Client: A histidine sits in a loop at the edge of this site, beside helices bearing hydrophobic side chains and arginines. The target is the HPr family phosphocarrier protein from Pseudoclavibacter alba, and the design is an 88-residue minibinder.

Target: MFPELPPRENAERAVRIGDPAGIHLRVAAELAAIAERSGCEVTLNECELRRAIRIVALGIRHGDVVTLRVCGPRAEGVLEELRHVLEGER

Starting design: SNDDDNDDDEEEFKYQLKFLRELLEDLEEFVEEAKKNGKLREKAKFAAEQFLEYLKEMKKKTDEKNEEKNESLDKFIKKVEKLMKELD

Modelled complex:
């Protein structure tokens, strides 16, 4: 018997980047790992987080405001986790 | 487990290799895109530089006696450097 799929949720939030170095590869890899284990589709400024190289290529700097969009199970919780990483509150 | 550090190191290394291969594949795709779209060229160079720095930091943290890991990291570094030259 297959368990029922959890309901898909949508969450979106503007996040100001707190890391003085912006979104460097180590942070992008952490974000990608969070997104992968969550089972959600996640974008940062319309770029999928599973592609850490592409995220780094965006050139996002300290103080920039980005848009996180999360679609999937427990989307609000996933978004909050990503926000903590990006804002430096972890 | 802790009483067999060599097995734990091998599992961590295999995971790291998988991750590095995925990053390299992503970079290769992005470089090919940048060859077709000049607006992406500087972005691809920046991303390649970040990956190169990541590899060099990992190599610095690797025990000099771990020849297999050091050789693998050198191969990744050479591949990234080659990709960067394709963007010149």
């Amino acid at each position: 018997m297959f368990p029922e799929l959890p309901p898909r949720e949508n969450a979106e939030r503007a996040v100001r980047i707190g890391d003085p170095a912006g979104i460097h590869l180590r942070v992008a890899a952490e974000l990608a790992a969070i997104a992968e284990r969550s089972g959600c589709e996640v974008t940062l400024n319309e770029c999928e987080l599973r592609r850490a190289i592409r995220i780094v290529a965006l050139g996002i700097r300290h103080g920039d405001v980005v848009t996180l969009r999360v679609c999937g199970p427990r989307a609000e919780g996933v978004l909050e986790e990503l926000r903590h990483v990006l804002e430096g509150e972890r | 487990s802790n009483d067999d550090d060599n097995d734990d190191d091998e599992e961590e290394f295999k995971y790291q290799l998988k991750f590095l291969r995925e990053l390299l594949e992503d970079l290769e795709e992005f470089v090919e895109e940048a060859k077709k779209n000049g607006k992406l060229r500087e972005k691809a160079k920046f991303a390649a530089e970040q990956f190169l720095e990541y590899l060099k930091e990992m190599k610095k943290k690797t025990d000099e006696k771990n020849e297999e890991k050091n050789e693998s990291l050198d191969k990744f570094i050479k591949k990234v450097e080659k990709l960067m030259k394709e963007l010149d």

Consultant: All structures and binding effects here are computed, not measured. Each trial changes the binder and is compared with the baseline, the best design so far.

Client: What does Glu33 to Asp do?

Consultant: Glu33 forms a salt bridge with target Arg54. No change in stability is predicted. The shorter Asp keeps the bridge, so either length seems to serve.

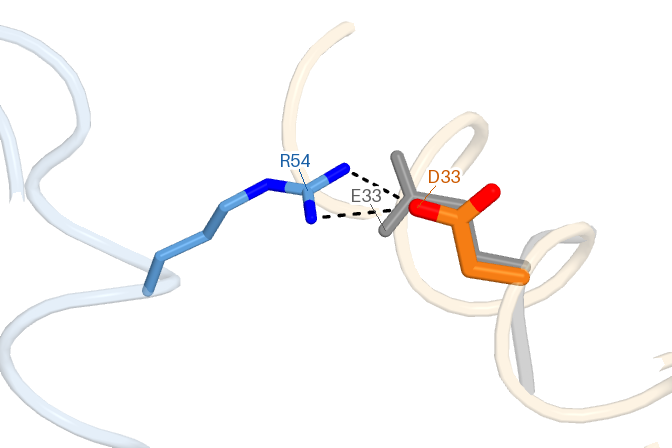
Glu33 to Asp beside target Arg54, with the old side chain gray, the new one orange and target residues blue. Only one of the repeated predictions is pictured each time, with dashes for its possible hydrogen bonds; some don't hold up in repeat predictions, and the text doesn't count them.

Client: And Ala47 to Glu with Gln50 to Leu?

Consultant: Ala47 grazes target Ile53, Val56 and Ala57, while Gln50 rests on Val56. The pair is predicted to destabilize the complex greatly, leaving no reliable pose. Burying a charge or losing the amide could be responsible.

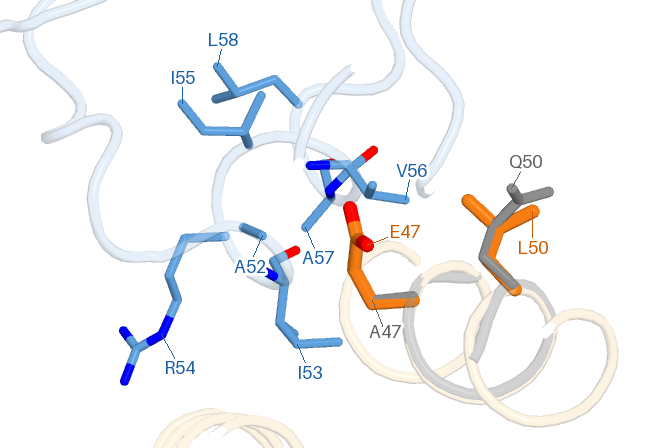
Ala47 to Glu and Gln50 to Leu, overlaid on the earlier pose, near target Ile53, Val56 and Ala57.

Client: What about Leu23 to Phe with Phe46 to Tyr?

Consultant: Leu23 packs against target Ile53, and Phe46 against Val56. This variant is expected to be a stronger binder and becomes the baseline. Phe23 reaches target Ala29 and Ala52 as well as Ile53, while binder Phe19 leaves Ala29. Tyr46 stays on Val56. The larger ring at 23 plausibly fills the hydrophobic patch better, though neither replacement is tested alone.

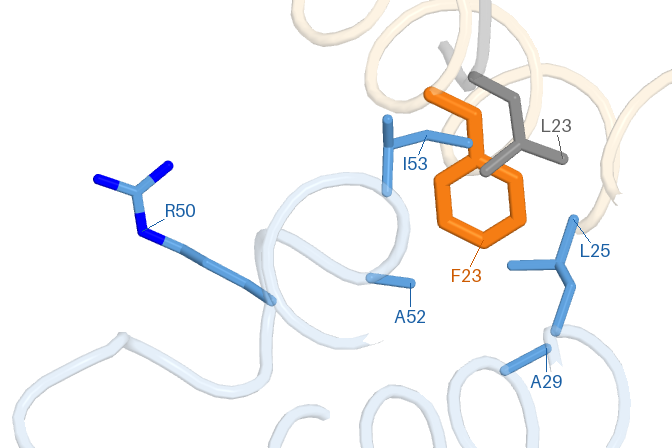
Leu23 to Phe among target Leu25, Ala29, Ala52 and Ile53.

Client: How does Gln50 to Phe fare?

Consultant: Gln50 touches target Val56 and hydrogen-bonds to the backbone of Leu25. The replacement is predicted to destabilize the complex severely. No dependable pose emerges, perhaps because Phe cannot make that bond.

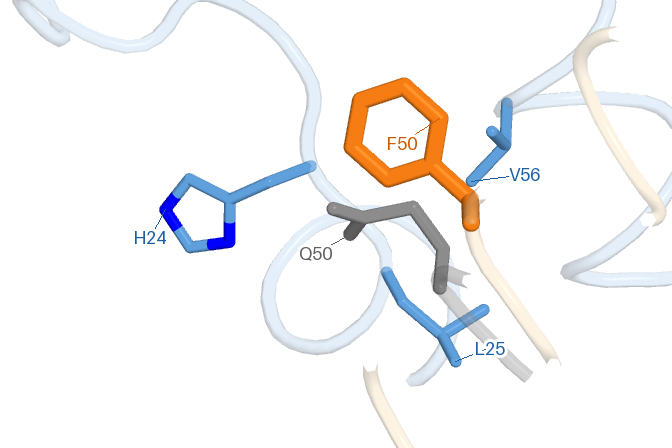
Gln50 to Phe near target His24, Leu25 and Val56.

Client: And Glu29 to Pro?

Consultant: Glu29 makes salt bridges with target Arg51 and Arg54. Predicted stability is about the same, so the baseline stays. Pro only brushes Arg54, suggesting these bridges are dispensable while neighboring acids remain.

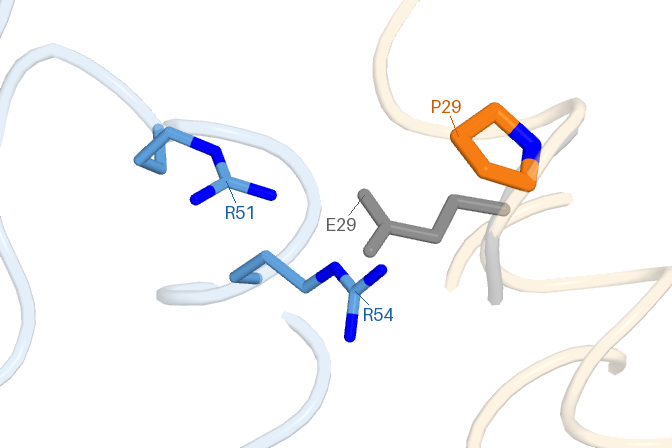
Glu29 to Pro beside target Arg51 and Arg54.

Client: What happens with Lys43 to Ala?

Consultant: Lys43 just reaches target Ala57. The variant is expected to bind about as well as the baseline. Ala is equally peripheral, so the long side chain apparently adds little.

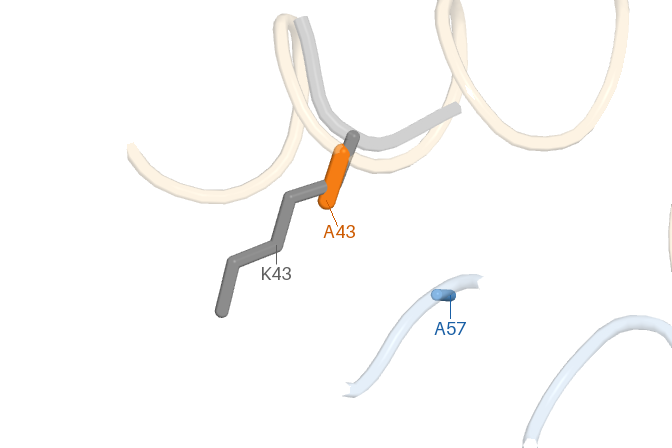
Lys43 to Ala near target Ala57.

Client: And Phe30 to Trp?

Consultant: Phe30 lies against target Arg54 and Ala57. With Trp, the design is expected to be a much weaker binder. The indole also reaches target Ile53, but binder Leu27 loses Ile53 and binder Tyr46 shifts from Val56 to Ala57. The extra bulk seems to displace its neighbors.

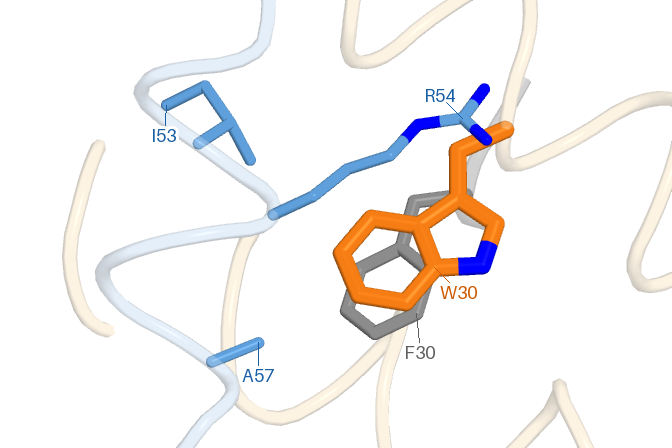
Phe30 to Trp against target Ile53, Arg54 and Ala57.

Client: What about Phe30 to Leu?

Consultant: From the same ring on target Arg54 and Ala57, this replacement is predicted to stabilize the complex, and it is carried forward. Leu hardly touches either residue, so its contacts don't explain the gain. A smaller side chain may let the surrounding interface settle.

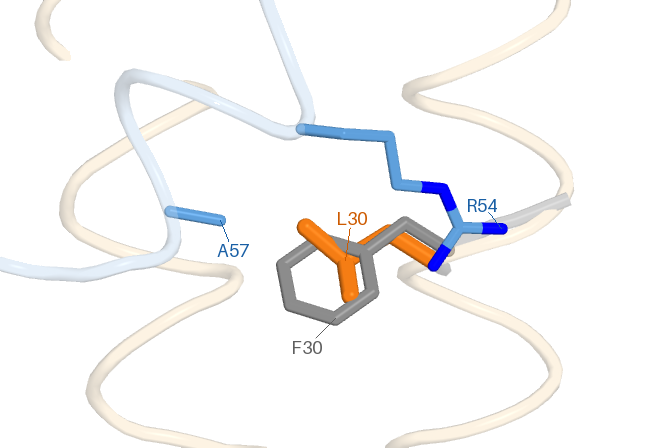
Phe30 to Leu near target Arg54 and Ala57.

Client: Does Glu42 to Asp matter?

Consultant: Glu42 has no lasting contact with the target, and predicted binding is essentially unchanged. Asp makes none either, and keeps the charge.

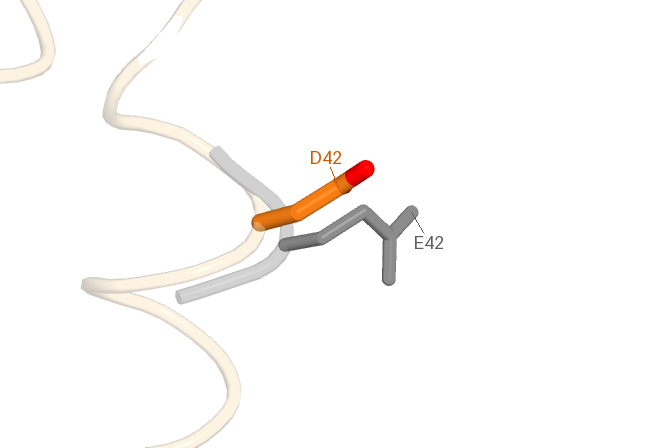
Glu42 to Asp, with no target residue close enough to draw.

Client: How about Phe23 to Leu with Glu33 to His?

Consultant: Phe23 now covers target Leu25, Ala29, Ala52 and Ile53, and Glu33 pairs with Arg54. Together the replacements are predicted to destabilize the complex. Leu keeps only Ala52 and Ile53, His makes no steady contact, and binder Lys18 loses its salt bridge to target Glu36. Binder Asp26 moves from target Arg51 to Arg54. Reduced packing and the lost charge could both contribute.

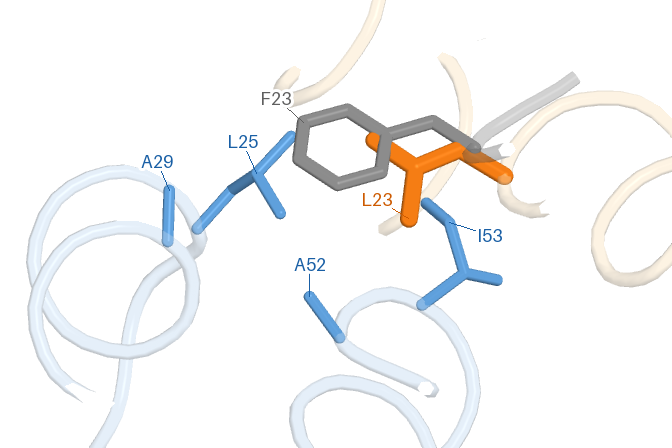
Phe23 to Leu among target Leu25, Ala29, Ala52 and Ile53.

Client: And Lys43 to Arg?

Consultant: Lys43 skims target Ala57 and Leu58. The expected result is neither a stronger nor a weaker binder. Arg merely skims Ala57, again suggesting a tolerant position at the rim.

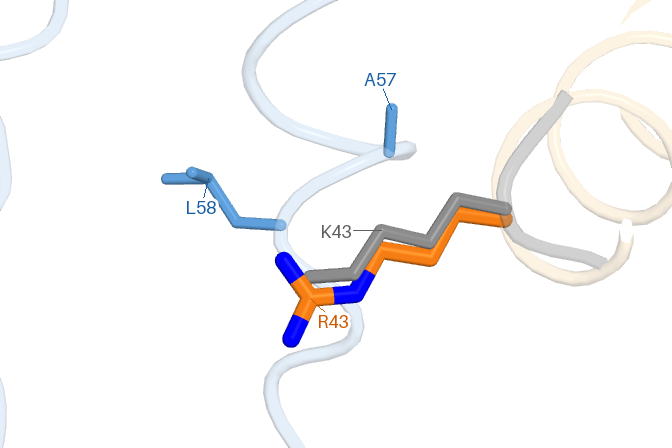
Lys43 to Arg near target Ala57 and Leu58.

Client: What do Glu29 to Trp and Tyr54 to Val do together?

Consultant: Glu29 bridges to target Arg51 and Arg54, while binder Tyr54 spans target Leu25, Arg26 and Ala29. A far weaker binder is expected. Trp leans on Arg54, binder Glu33 loses its bridge there, and Val retains only Leu25. Since Pro is tolerated at 29, the lost tyrosine is a suspect, but the bulky Trp may carry its own cost.

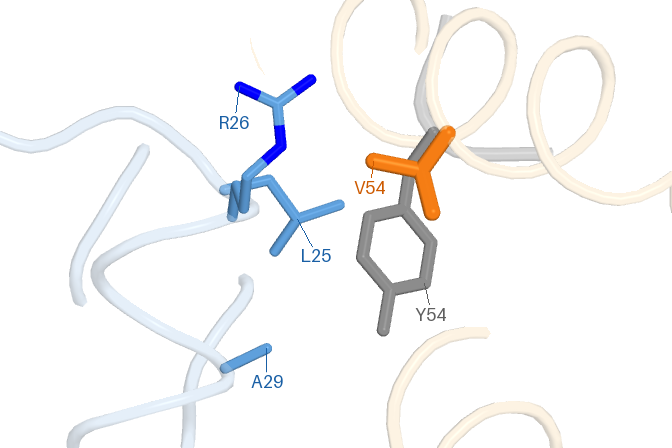
Tyr54 to Val beside target Leu25, Arg26 and Ala29.

Client: And Phe23 to Leu with Tyr54 to Glu?

Consultant: Both rings touch target Leu25 and Ala29, with Phe23 also on Ala52 and Ile53, and Tyr54 on Arg26. This variant is expected to be a weaker binder. Leu holds Leu25 and Ile53, and Glu touches Leu25 and forms a salt bridge with Arg26. Binder Gln50 loses its backbone hydrogen bond, and binder Lys18 its bridge. The new charge pair apparently cannot make up for these losses.

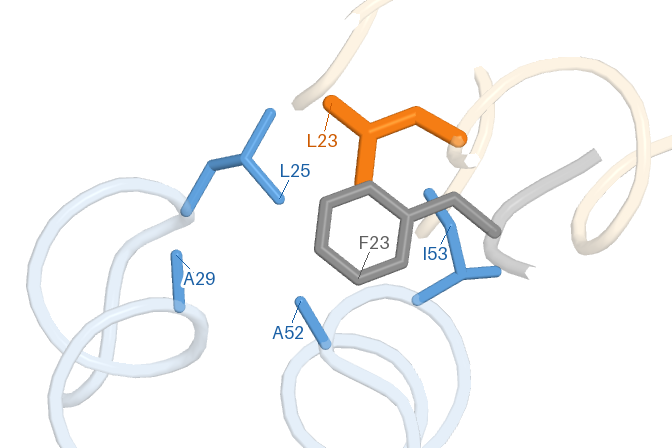
Phe23 to Leu beside target Leu25, Ala29, Ala52 and Ile53.

Client: What about Phe51 to Val?

Consultant: Phe51 sits against target Leu25 and Ile53. Val is predicted to destabilize the complex sharply. It scarcely reaches either, and binder Lys18, Phe19 and Tyr54 lose contacts too. The ring probably fills a space that supports the wider interface.

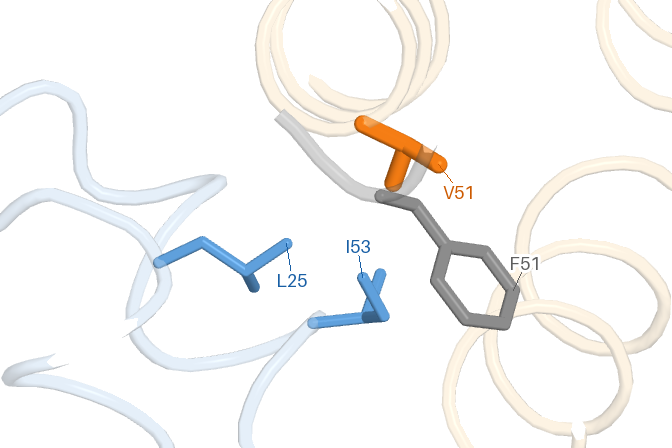
Phe51 to Val near target Leu25 and Ile53.

Client: How does Gln50 to Phe fare on this baseline?

Consultant: Here Gln50 touches target His24 and Val56 and hydrogen-bonds to the Leu25 backbone. Again, a much weaker binder is expected. Phe keeps His24 and Val56 but lacks the bond, while binder Phe19 slips off target Ala33 and binder Phe23 off Ala29. Packing alone seems a poor substitute for the amide.

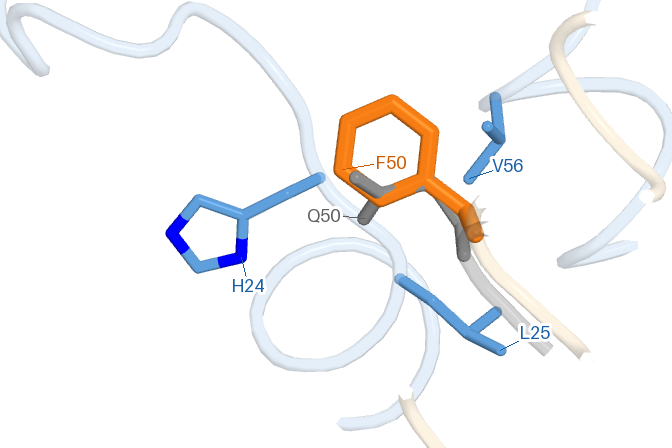
Gln50 to Phe against target His24, Leu25 and Val56.

Client: And Phe51 to Arg?

Consultant: This also removes the ring from target Leu25 and Ile53. It is predicted to destabilize the complex heavily, and no trustworthy pose results. A charged group is probably ill suited to that hydrophobic spot, as Val is too small for it.

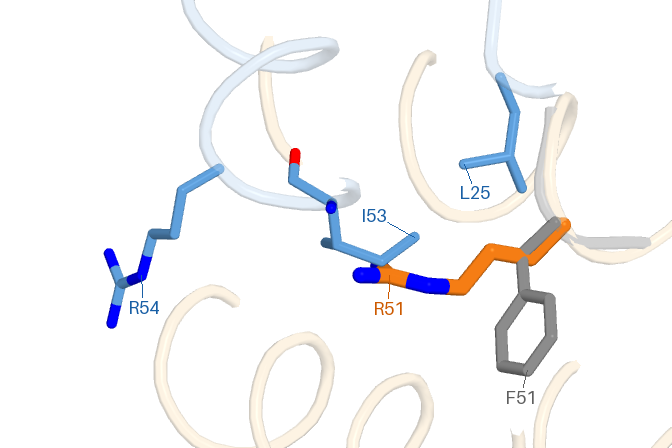
Phe51 to Arg, overlaid on the earlier pose, near target Leu25, Ile53 and Arg54.

Client: Which design comes out best?

Consultant: The one carrying Leu23 to Phe, Phe30 to Leu and Phe46 to Tyr. It is expected to be a far stronger binder than the start, and its interface is modelled with confidence.

Final design: SNDDDNDDDEEEFKYQLKFLREFLEDLEELVEEAKKNGKLREKAKYAAEQFLEYLKEMKKKTDEKNEEKNESLDKFIKKVEKLMKELD

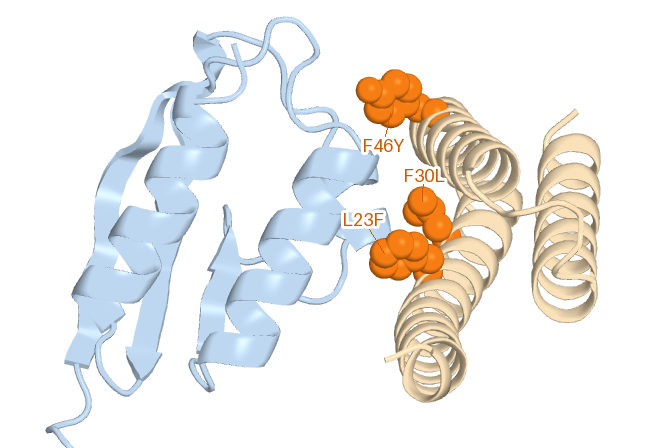
The whole final complex, with the target pale blue, the binder pale orange and the changed side chains as orange spheres.

Client: So what does this target want from a binder?

Consultant: The predictions favor aromatic cover for the target's hydrophobic patch of Leu25, Ala29, Ala52 and Ile53. Binder Phe51 has the clearest support, while the evidence for Phe23 and Tyr54 comes from paired replacements. Binder Phe19, Leu27 and Tyr46 extend the packing to target Ala33, Ile53 and Val56. Binder position 50 favors Gln, whose amide can bond to the target backbone, and position 30 favors the modest size of Leu.

Around this core, binder Asp26, Glu29 and Glu33 meet target Arg51 and Arg54, and binder Lys18 meets target Glu36. There is some latitude here, since Pro at 29 and Asp at 33 make little predicted difference, as do the replacements at 42 and 43. On the binder, the predictions argue against Trp at 30, a hydrophobic replacement for Gln50, and a small or charged side chain at 51.